How does a protein grip a surface where small nonpolar side chains sit among charged ones? It has to cover the greasy patch without stripping water from a charge and leaving it unpartnered. That is the problem posed by this site on a CRM domain-containing protein, and the binder facing it is a nanobody.

Target sequence: MTDTTAVTLTPAEKKALKAQAHALDPVVLIGDKGLTPNVVKEIDMNLNAHGLIKVRVAGDDREARLEYAQAICDETGAALVQHIGKLLVLFRPKAEDSEKAKAKSRPKPKGPRQTKRQFASKA

Starting nanobody: QVQLVESGGGLVQAGGSLRLSCAASGRDSDPYAMAWFRRAPGKEREFVAAITGAFDRTYYTDSVKGRFTISRDHAKNTVSLQMNSLRPEDTAVYYCAASSSTSRDYKGNASWGQGTRVTVSA

Here is the predicted structure of the unmutated complex.
């Protein structure tokens, strides 16, 4: 079981992110060696910098691409926004954006729309 | 293609400790997962512990939880198994395994070392 709390997206959030991702160029390649620890670290760094990224996967093995997507999300806490062809679109809010969202919400009491899942720890 | 070499086995009295080490080398020396399995006389190889991914998530079989600790040094491409509070039933040949698979099936498509013998006397 993973300790990482994954990002949960509403259908509306997912649709907006898909639209934003359309113009992005891939920033990481998963090559012939497959998903390695160094590639996961590279993906994590790009999620920190950009929040929404595209990853390209070499080869024709769709089942492997789905396994990579699951492993990446498990390790990094990112959500899989889209899997199109050999591309994986991943999203994780940047820490600074999450803090801004919290600050905006605090001055106004709005009903909690967040899931009941809590962020217990991050490895 | 990865080559795995285990070391650190030996004879130890019950209650004692041993540290096993496994060095990975070759073209694919940074596998996604590394694991330890063991085979006691007359038994099939059984899972002991695994360490996976970039952030070193660990998994243990129930009988070793709290006594064994797996760790990995990505820079040296080594995995270690610290075995404390050893019992006679821990006697086995211990095998290092490496896999590029992201699934938790550490036997499938794994590379294996030659094994290192651990004997725990009463």
């Amino acid at each position: 079981m993973t300790d990482t709390t994954a990002v949960t997206l509403t259908p509306a959030e997912k649709k907006a992110l898909k639209a934003q991702a359309h113009a992005l160029d891939p920033v990481v390649l998963i090559g012939d060696k497959g998903l390695t620890p160094n590639v996961v670290k590279e993906i994590d760094m790009n999620l920190n910098a950009h929040g929404l990224i595209k990853v390209r996967v070499a080869g024709d093995d769709r089942e492997a691409r789905l396994e990579y997507a699951q492993a990446i999300c498990d390790e990094t806490g990112a959500a899989l926004v889209q899997h199109i062809g050999k591309l994986l679109v991943l999203f994780r809010p940047k820490a600074e954006d999450s803090e801004k969202a919290k600050a905006k919400s605090r001055p106004k009491p709005k009903g909690p729309r967040q899931t009941k899942r809590q962020f217990a720890s991050k490895a | 293609q990865v080559q795995l070499v285990e070391s650190g086995g030996g004879l130890v009295q019950a209650g004692g400790s041993l540290r096993l080490s496994c060095a990975a080398s070759g073209r694919d020396s940074d596998p996604y997962a590394m694991a330890w399995f063991r085979r006691a006389p007359g038994k099939e190889r059984e899972f002991v512990a695994a360490i996976t991914g970039a952030f070193d998530r660990t998994y243990y079989t129930d009988s070793v939880k709290g006594r064994f600790t797996i760790s990995r040094d990505h820079a040296k491409n080594t995995v270690s198994l610290q075995m404390n509070s050893l019992r006679p039933e821990d006697t086995a040949v211990y095998y290092c395994a490496a896999s590029s698979s992201t699934s938790r099936d550490y036997k499938g498509n794994a590379s294996w070392g030659q094994g290192t013998r651990v004997t725990v006397s009463a």

Every structure here is computed rather than measured, as is every verdict on whether binding rises, falls or holds. Numbering runs sequentially along each chain, without an antibody scheme.

At the start, the binder's Tyr32 and Thr102 rest on target Leu35, while its Asp30, Ala54 and His74 gather around target Pro37. Binder Phe55 lies against the target's Asp44 and Glu75. Each design is made from, and compared with, the best so far: the incumbent.

Problem: Binder Gly53, in CDR2, grazes target Pro37 and Glu75. How does p.Gly53Asn affect the thermodynamic favourability of binding?

Solution: It is predicted to go down, and the incumbent stays. No reliable pose emerges; the loop may need glycine's small size or flexibility.

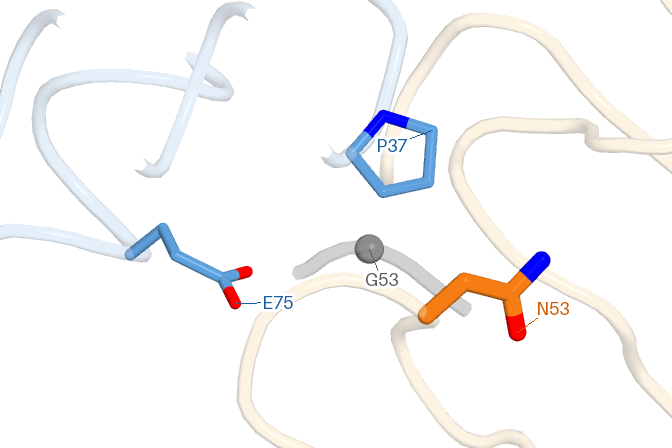
The p.Gly53Asn site, with the old residue gray, the new one orange, and target Pro37 and Glu75 blue. Here and below, any dashes link polar atoms that lie close in one sampled model; some don't hold up in repeat predictions, and the text doesn't count them.

Problem: Binder Thr52, in CDR2, only brushes target Glu75. Does p.Thr52Asp undermine what the incumbent does well?

Solution: No, it builds on it in the prediction, and Asp52 is carried forward. The pose shifts, but aspartate still only brushes Glu75, a contact that does not explain the gain.

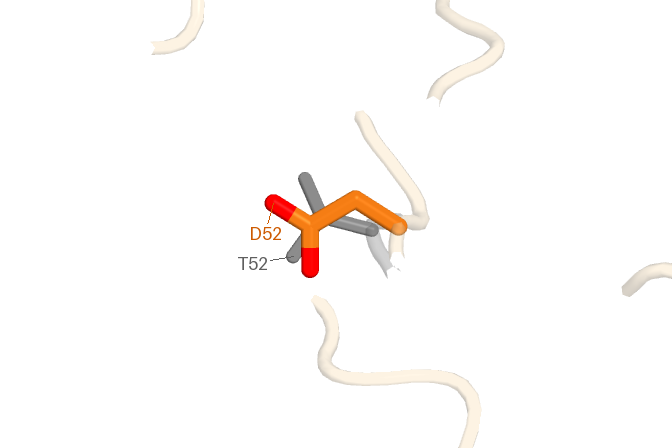
The p.Thr52Asp site, with no target residue near enough to draw.

Problem: Binder Pro31, in CDR1, has slight contact with target Pro37. Put plainly, does p.Pro31Leu help or harm?

Solution: It harms predicted binding and is dropped. Leucine adds no packing, and binder Arg27 loses a backbone hydrogen bond to target Lys33, although binder Asp28 now rests on that lysine. Proline's rigidity may help shape the loop.

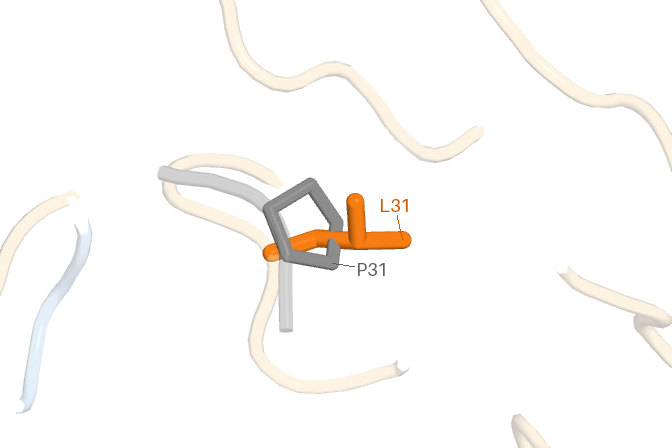
A close-up of p.Pro31Leu on the binder.

Problem: Binder Tyr32, in CDR1, lies on target Leu35 and, in the incumbent, hydrogen-bonds to Glu75. Is p.Tyr32Trp an upgrade?

Solution: No, more of a predicted sidegrade, so the incumbent stays. In a shifted pose, tryptophan covers target Leu35, Thr36, Val40, Ala71 and Glu75. Binder Ala35 and Phe37 reach target Phe119, and binder Arg57 forms a salt bridge with Glu75. Losing the hydrogen bonds from binder Tyr32 and Arg27 may offset these gains.

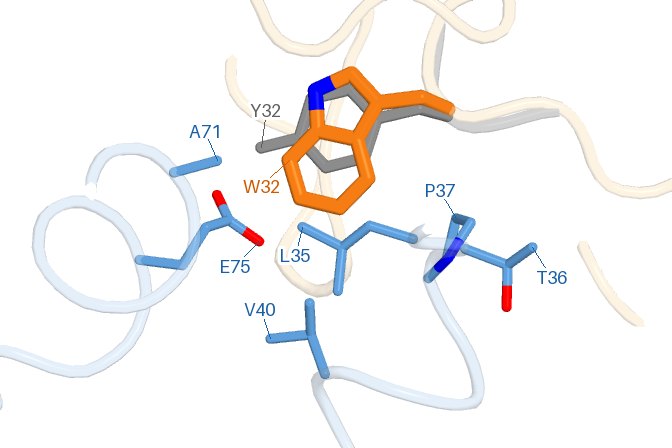
The p.Tyr32Trp site among target Leu35, Val40, Ala71 and Glu75.

Problem: Binder Asp28, in CDR1, skims target Lys33. What does p.Asp28Arg do to the favourability of binding?

Solution: It is essentially unaffected in the model, and Asp28 stays. Arginine hydrogen-bonds to the backbone of target Asp32. Tolerance of a reversed charge suggests that little depends on this side chain.

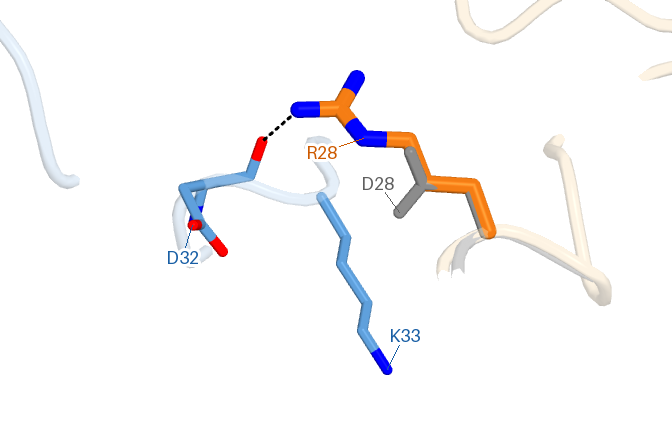
The p.Asp28Arg site beside target Asp32 and Lys33.

Problem: Binder Asp28 skims target Lys33, and Gly53 grazes Pro37 and Glu75. Binder Ala54, in CDR2, nestles against target Pro37, Val40 and Lys41, its backbone hydrogen-bonded to Glu75. Does p.Asp28Tyr/p.Gly53Phe/p.Ala54Asp undermine this arrangement?

Solution: Yes, predicted binding suffers badly, and none is kept. The binder cannot be placed with confidence. Crowding in CDR2 is plausible, but no single mutation can be blamed.

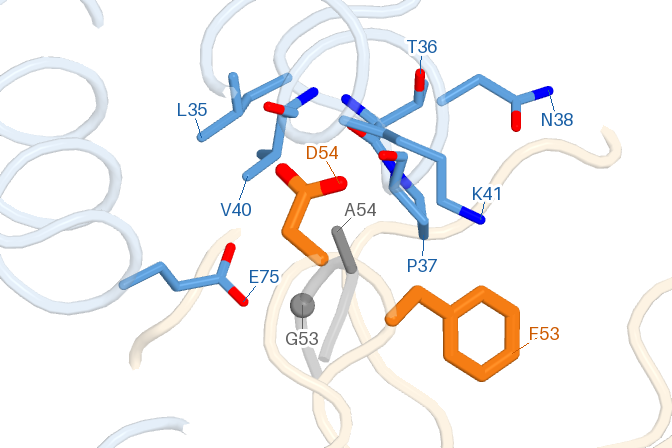
The p.Gly53Phe/p.Ala54Asp sites on the incumbent's pose, near target Pro37, Val40, Lys41 and Glu75.

Problem: Binder Arg57, in CDR2, just reaches target Asp74 and Glu75. Does p.Arg57Tyr help or harm?

Solution: It harms predicted binding greatly, and Arg57 stays. There is no trustworthy pose to inspect, but two neighbouring carboxylates probably favor a positive charge over a neutral ring.

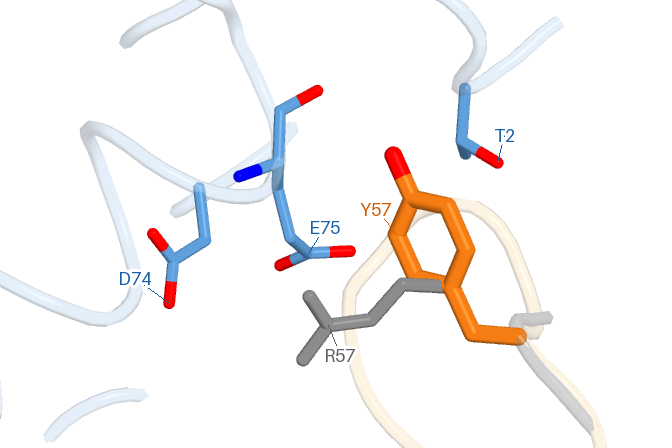
The p.Arg57Tyr site on the incumbent's pose, near target Thr2, Asp74 and Glu75.

Problem: Glutamine is polar and flexible but uncharged. With binder Arg57 at the edge of target Asp74 and Glu75, is p.Arg57Gln an upgrade?

Solution: No, it is a predicted downgrade and is set aside. The pose shifts, binder Tyr32 leans on Glu75, and glutamine merely grazes target Thr2. The missing charge may again matter.

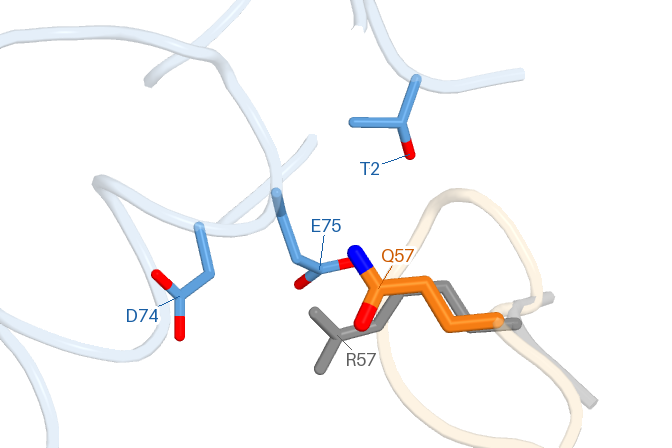
The p.Arg57Gln site with target Thr2, Asp74 and Glu75.

Problem: Binder Asp30, in CDR1, sits against target Pro37. How does binding respond to p.Asp30Ser?

Solution: Its computed favourability falls sharply, so Asp30 stays. No dependable pose remains to explain why, though serine may lack the reach or charge needed at the start of this target helix.

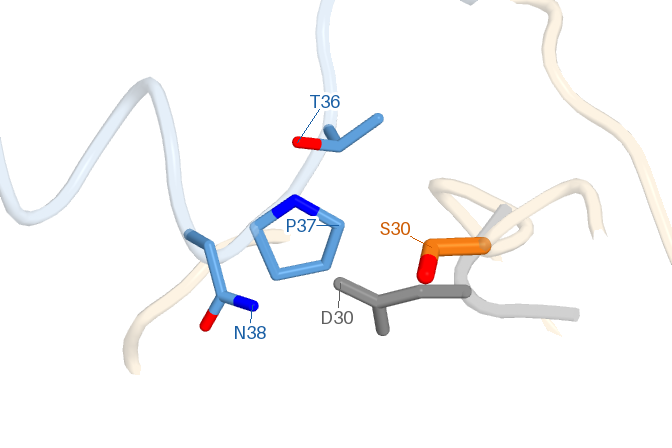
The p.Asp30Ser site beside target Thr36, Pro37 and Asn38.

Problem: Binder Tyr32 contacts target Leu35 and Glu75, and Arg57 brushes Asp74 and Glu75. In CDR3, binder Thr102 touches target Leu35 and Ala71 and hydrogen-bonds to the Glu67 backbone. Does p.Tyr32Leu/p.Arg57Lys/p.Thr102Pro undermine the incumbent?

Solution: Yes, modelled binding weakens, and the incumbent stays. Leucine keeps only Leu35, lysine finds no steady partner, and proline rests on target Glu67 and Tyr68. Hydrogen bonds from binder positions 32 and 102 disappear, as does one from the Phe55 backbone to Glu75. Any of these losses could contribute.

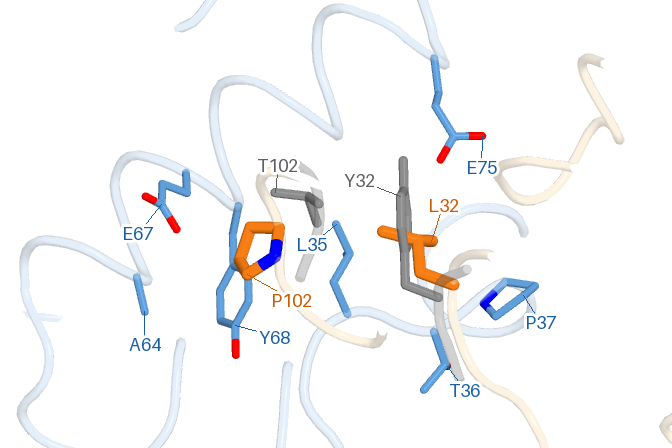
The p.Tyr32Leu/p.Thr102Pro sites with target Leu35, Glu67, Tyr68 and Glu75.

Problem: Binder Gly53 makes only glancing contact with target Pro37 and Glu75. Does p.Gly53His help or harm?

Solution: It does severe harm to predicted binding and is discarded. As with asparagine, no convincing pose appears, suggesting that this part of CDR2 has little room for a side chain.

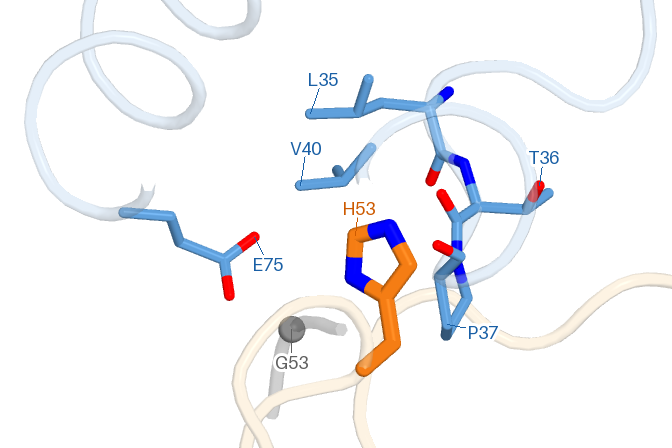
The p.Gly53His site on the incumbent's pose, near target Pro37, Val40 and Glu75.

Problem: Binder Thr102 contacts target Leu35, Ala71 and the Glu67 backbone. Is p.Thr102Arg an upgrade?

Solution: No, it is a large predicted downgrade and is dropped. Arginine keeps the packing, hydrogen-bonds to the Leu35 backbone and forms a salt bridge with target Glu75, while binder Asp30 bonds to the target's Asn38 backbone. But the pose shifts: binder Tyr32 loses Leu35 and its bond to Glu75, and Phe55 loses its backbone bond to Glu75. The new salt bridge seems to displace more than it supplies.

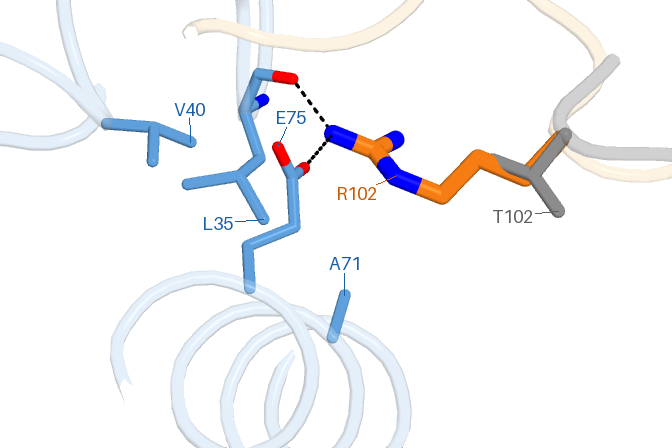
The p.Thr102Arg site among target Leu35, Val40, Ala71 and Glu75.

Problem: Binder Tyr32 and Thr102 share target Leu35 and hydrogen-bond to Glu75 and Glu67 respectively, while binder Asn109, in CDR3, has no steady partner. How does p.Tyr32Trp/p.Thr102Val/p.Asn109Phe affect the favourability of binding?

Solution: It goes up in the prediction, and all three mutations join the incumbent. Tryptophan spans target Leu35, Thr36, Pro37, Val40, Ala71 and Glu75, and valine meets Leu35, Glu67, Tyr68 and Ala71. Phe109 makes no lasting target contact. Binder Asp30 gains a hydrogen bond to the target's Asn38 backbone, and Arg57 a salt bridge to Glu75.

Broader nonpolar burial is a plausible cause. Tryptophan alone made little difference, so one or both companions appear to matter.

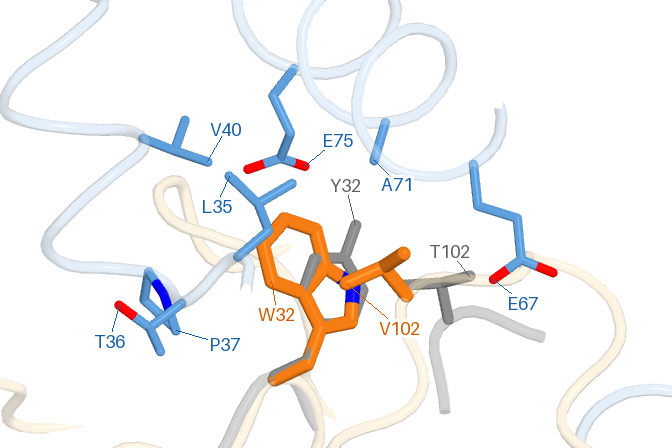
The p.Tyr32Trp/p.Thr102Val sites with target Leu35, Pro37, Val40, Glu67, Ala71 and Glu75.

Problem: Binder Val102 fits against target Leu35, Glu67, Tyr68 and Ala71. Does p.Val102Leu undermine that fit?

Solution: No, predicted binding keeps pace, and valine stays. Leucine gives up Ala71 but holds the rest, while binder Phe55 picks up target Met1. Either aliphatic side chain seems to suit this patch.

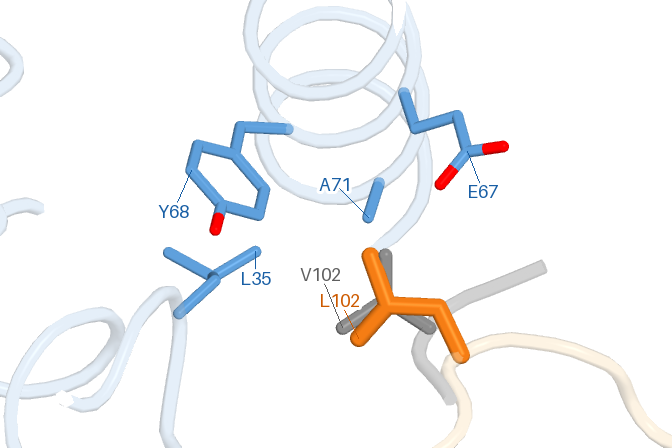
The p.Val102Leu site with target Leu35, Glu67, Tyr68 and Ala71.

Problem: Binder Arg57 now has a salt bridge with target Glu75. In this setting, does p.Arg57Tyr help or harm?

Solution: It harms modelled binding, and arginine is retained. Tyrosine lies against target Glu75, Lys108 and Pro109 in a shifted pose, and binder Phe55 loses its backbone bond to Glu75. The added packing apparently cannot replace those polar interactions.

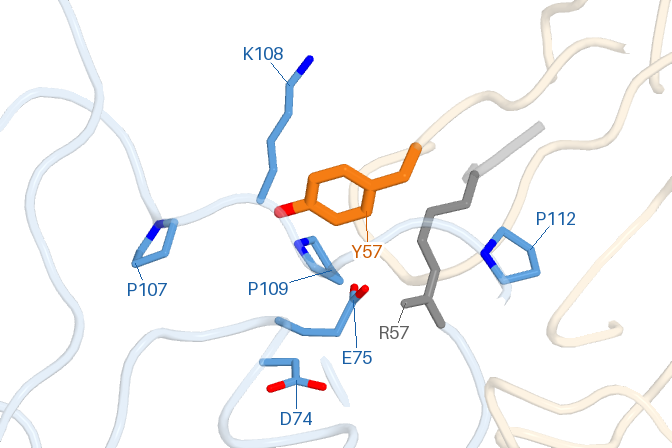
The p.Arg57Tyr site near target Asp74, Glu75, Lys108 and Pro109.

Problem: Binder Ala33, in CDR1, has no consistent contact with the target. Is p.Ala33Thr an upgrade?

Solution: Yes, a predicted upgrade, and it is carried forward. Threonine hydrogen-bonds to target Arg117 and touches Phe119, while binder Arg104 settles against target Gln70. With both a hydroxyl and a methyl group, threonine probably suits this loop's pairing of charge and aromatic ring.

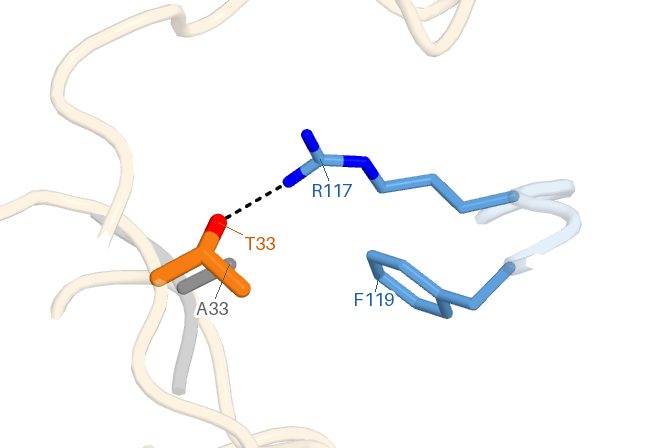
The p.Ala33Thr site beside target Arg117 and Phe119.

Problem: Binder Phe55, in CDR2, lies against target Asp44 and Glu75. What happens to the favourability of binding with p.Phe55Lys?

Solution: It drops steeply in the model, so Phe55 stays. Lysine hydrogen-bonds to the Glu75 backbone, but the pose moves, and binder Phe47, Ala50 and Tyr59 all lose target Phe119. Despite its acidic neighbours, the ring may hold an orientation that distant contacts depend on.

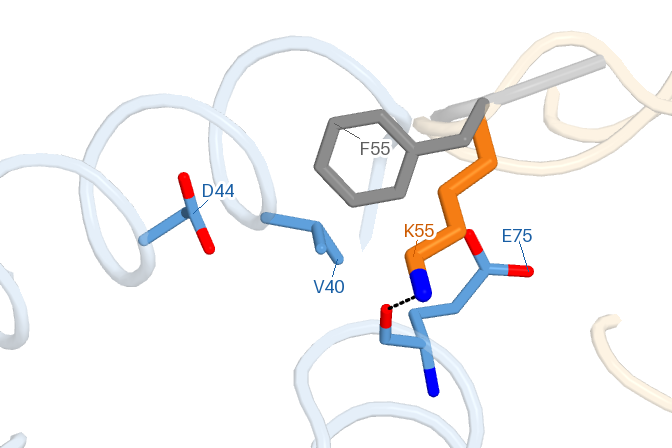
The p.Phe55Lys site with target Val40, Asp44 and Glu75.

Problem: Binder Trp32 covers target Leu35, Thr36, Pro37, Val40, Ala71 and Glu75. Does p.Trp32Phe undermine what the incumbent does well?

Solution: Yes, predicted binding is far worse, and Trp32 stays. No credible pose is found. Phenylalanine has neither tryptophan's breadth nor the hydrogen-bond donor that both tryptophan and tyrosine carry, which may be why it falls short.

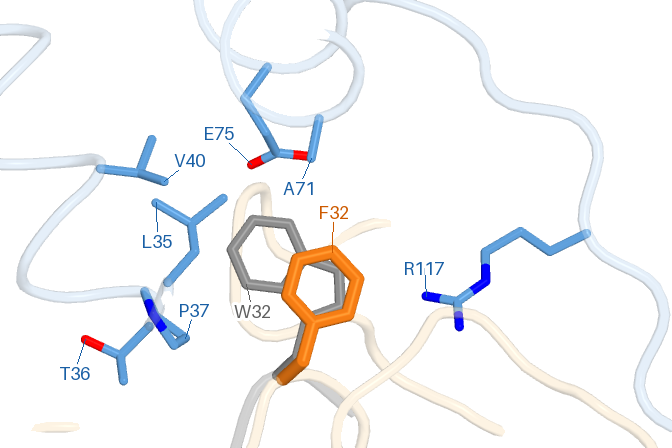
The p.Trp32Phe site on the incumbent's pose, among target Leu35, Pro37, Val40, Ala71 and Glu75.

The best design overall carries p.Tyr32Trp/p.Ala33Thr/p.Thr52Asp/p.Thr102Val/p.Asn109Phe. It is predicted to bind far better than the start, with a confidently modelled interface.

Final sequence: QVQLVESGGGLVQAGGSLRLSCAASGRDSDPWTMAWFRRAPGKEREFVAAIDGAFDRTYYTDSVKGRFTISRDHAKNTVSLQMNSLRPEDTAVYYCAASSSVSRDYKGFASWGQGTRVTVSA

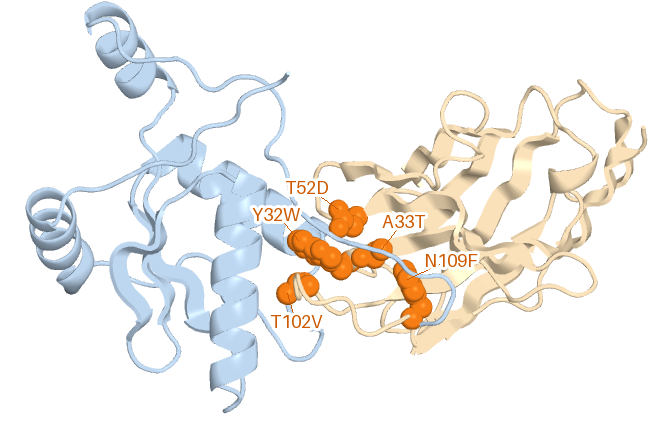
The whole final complex, with the target pale blue, the binder pale orange and side chains that differ from the start as orange spheres.

The predictions favor a binder that covers the target's Leu35, Val40 and Ala71 patch with tryptophan at position 32, paired with valine or leucine at 102. Beside that patch, they favor binder Asp30 hydrogen-bonding to target Asn38, and a compact Gly53 and Ala54 followed by the Phe55 ring. The target's acidic helix is met by arginines, with binder Arg57 pairing with Glu75 and Arg104 with Asp74.

The target loop bearing Arg117 and Phe119 takes mixed chemistry. Binder Thr33 hydrogen-bonds to Arg117, and Asp52 forms a salt bridge with it, which may compensate for sitting near the like charge of target Glu75. Binder Phe47, Tyr59, Tyr106 and Phe109 surround Phe119 with rings, although none of these was tested alone.

The predictions argue against larger residues at binder position 53, leucine at 31, serine at 30, phenylalanine at 32 and loss of the charge at 57. They also disfavor lysine at 55 and arginine at 102: even beside the target's acids, those positions fare better with side chains that pack.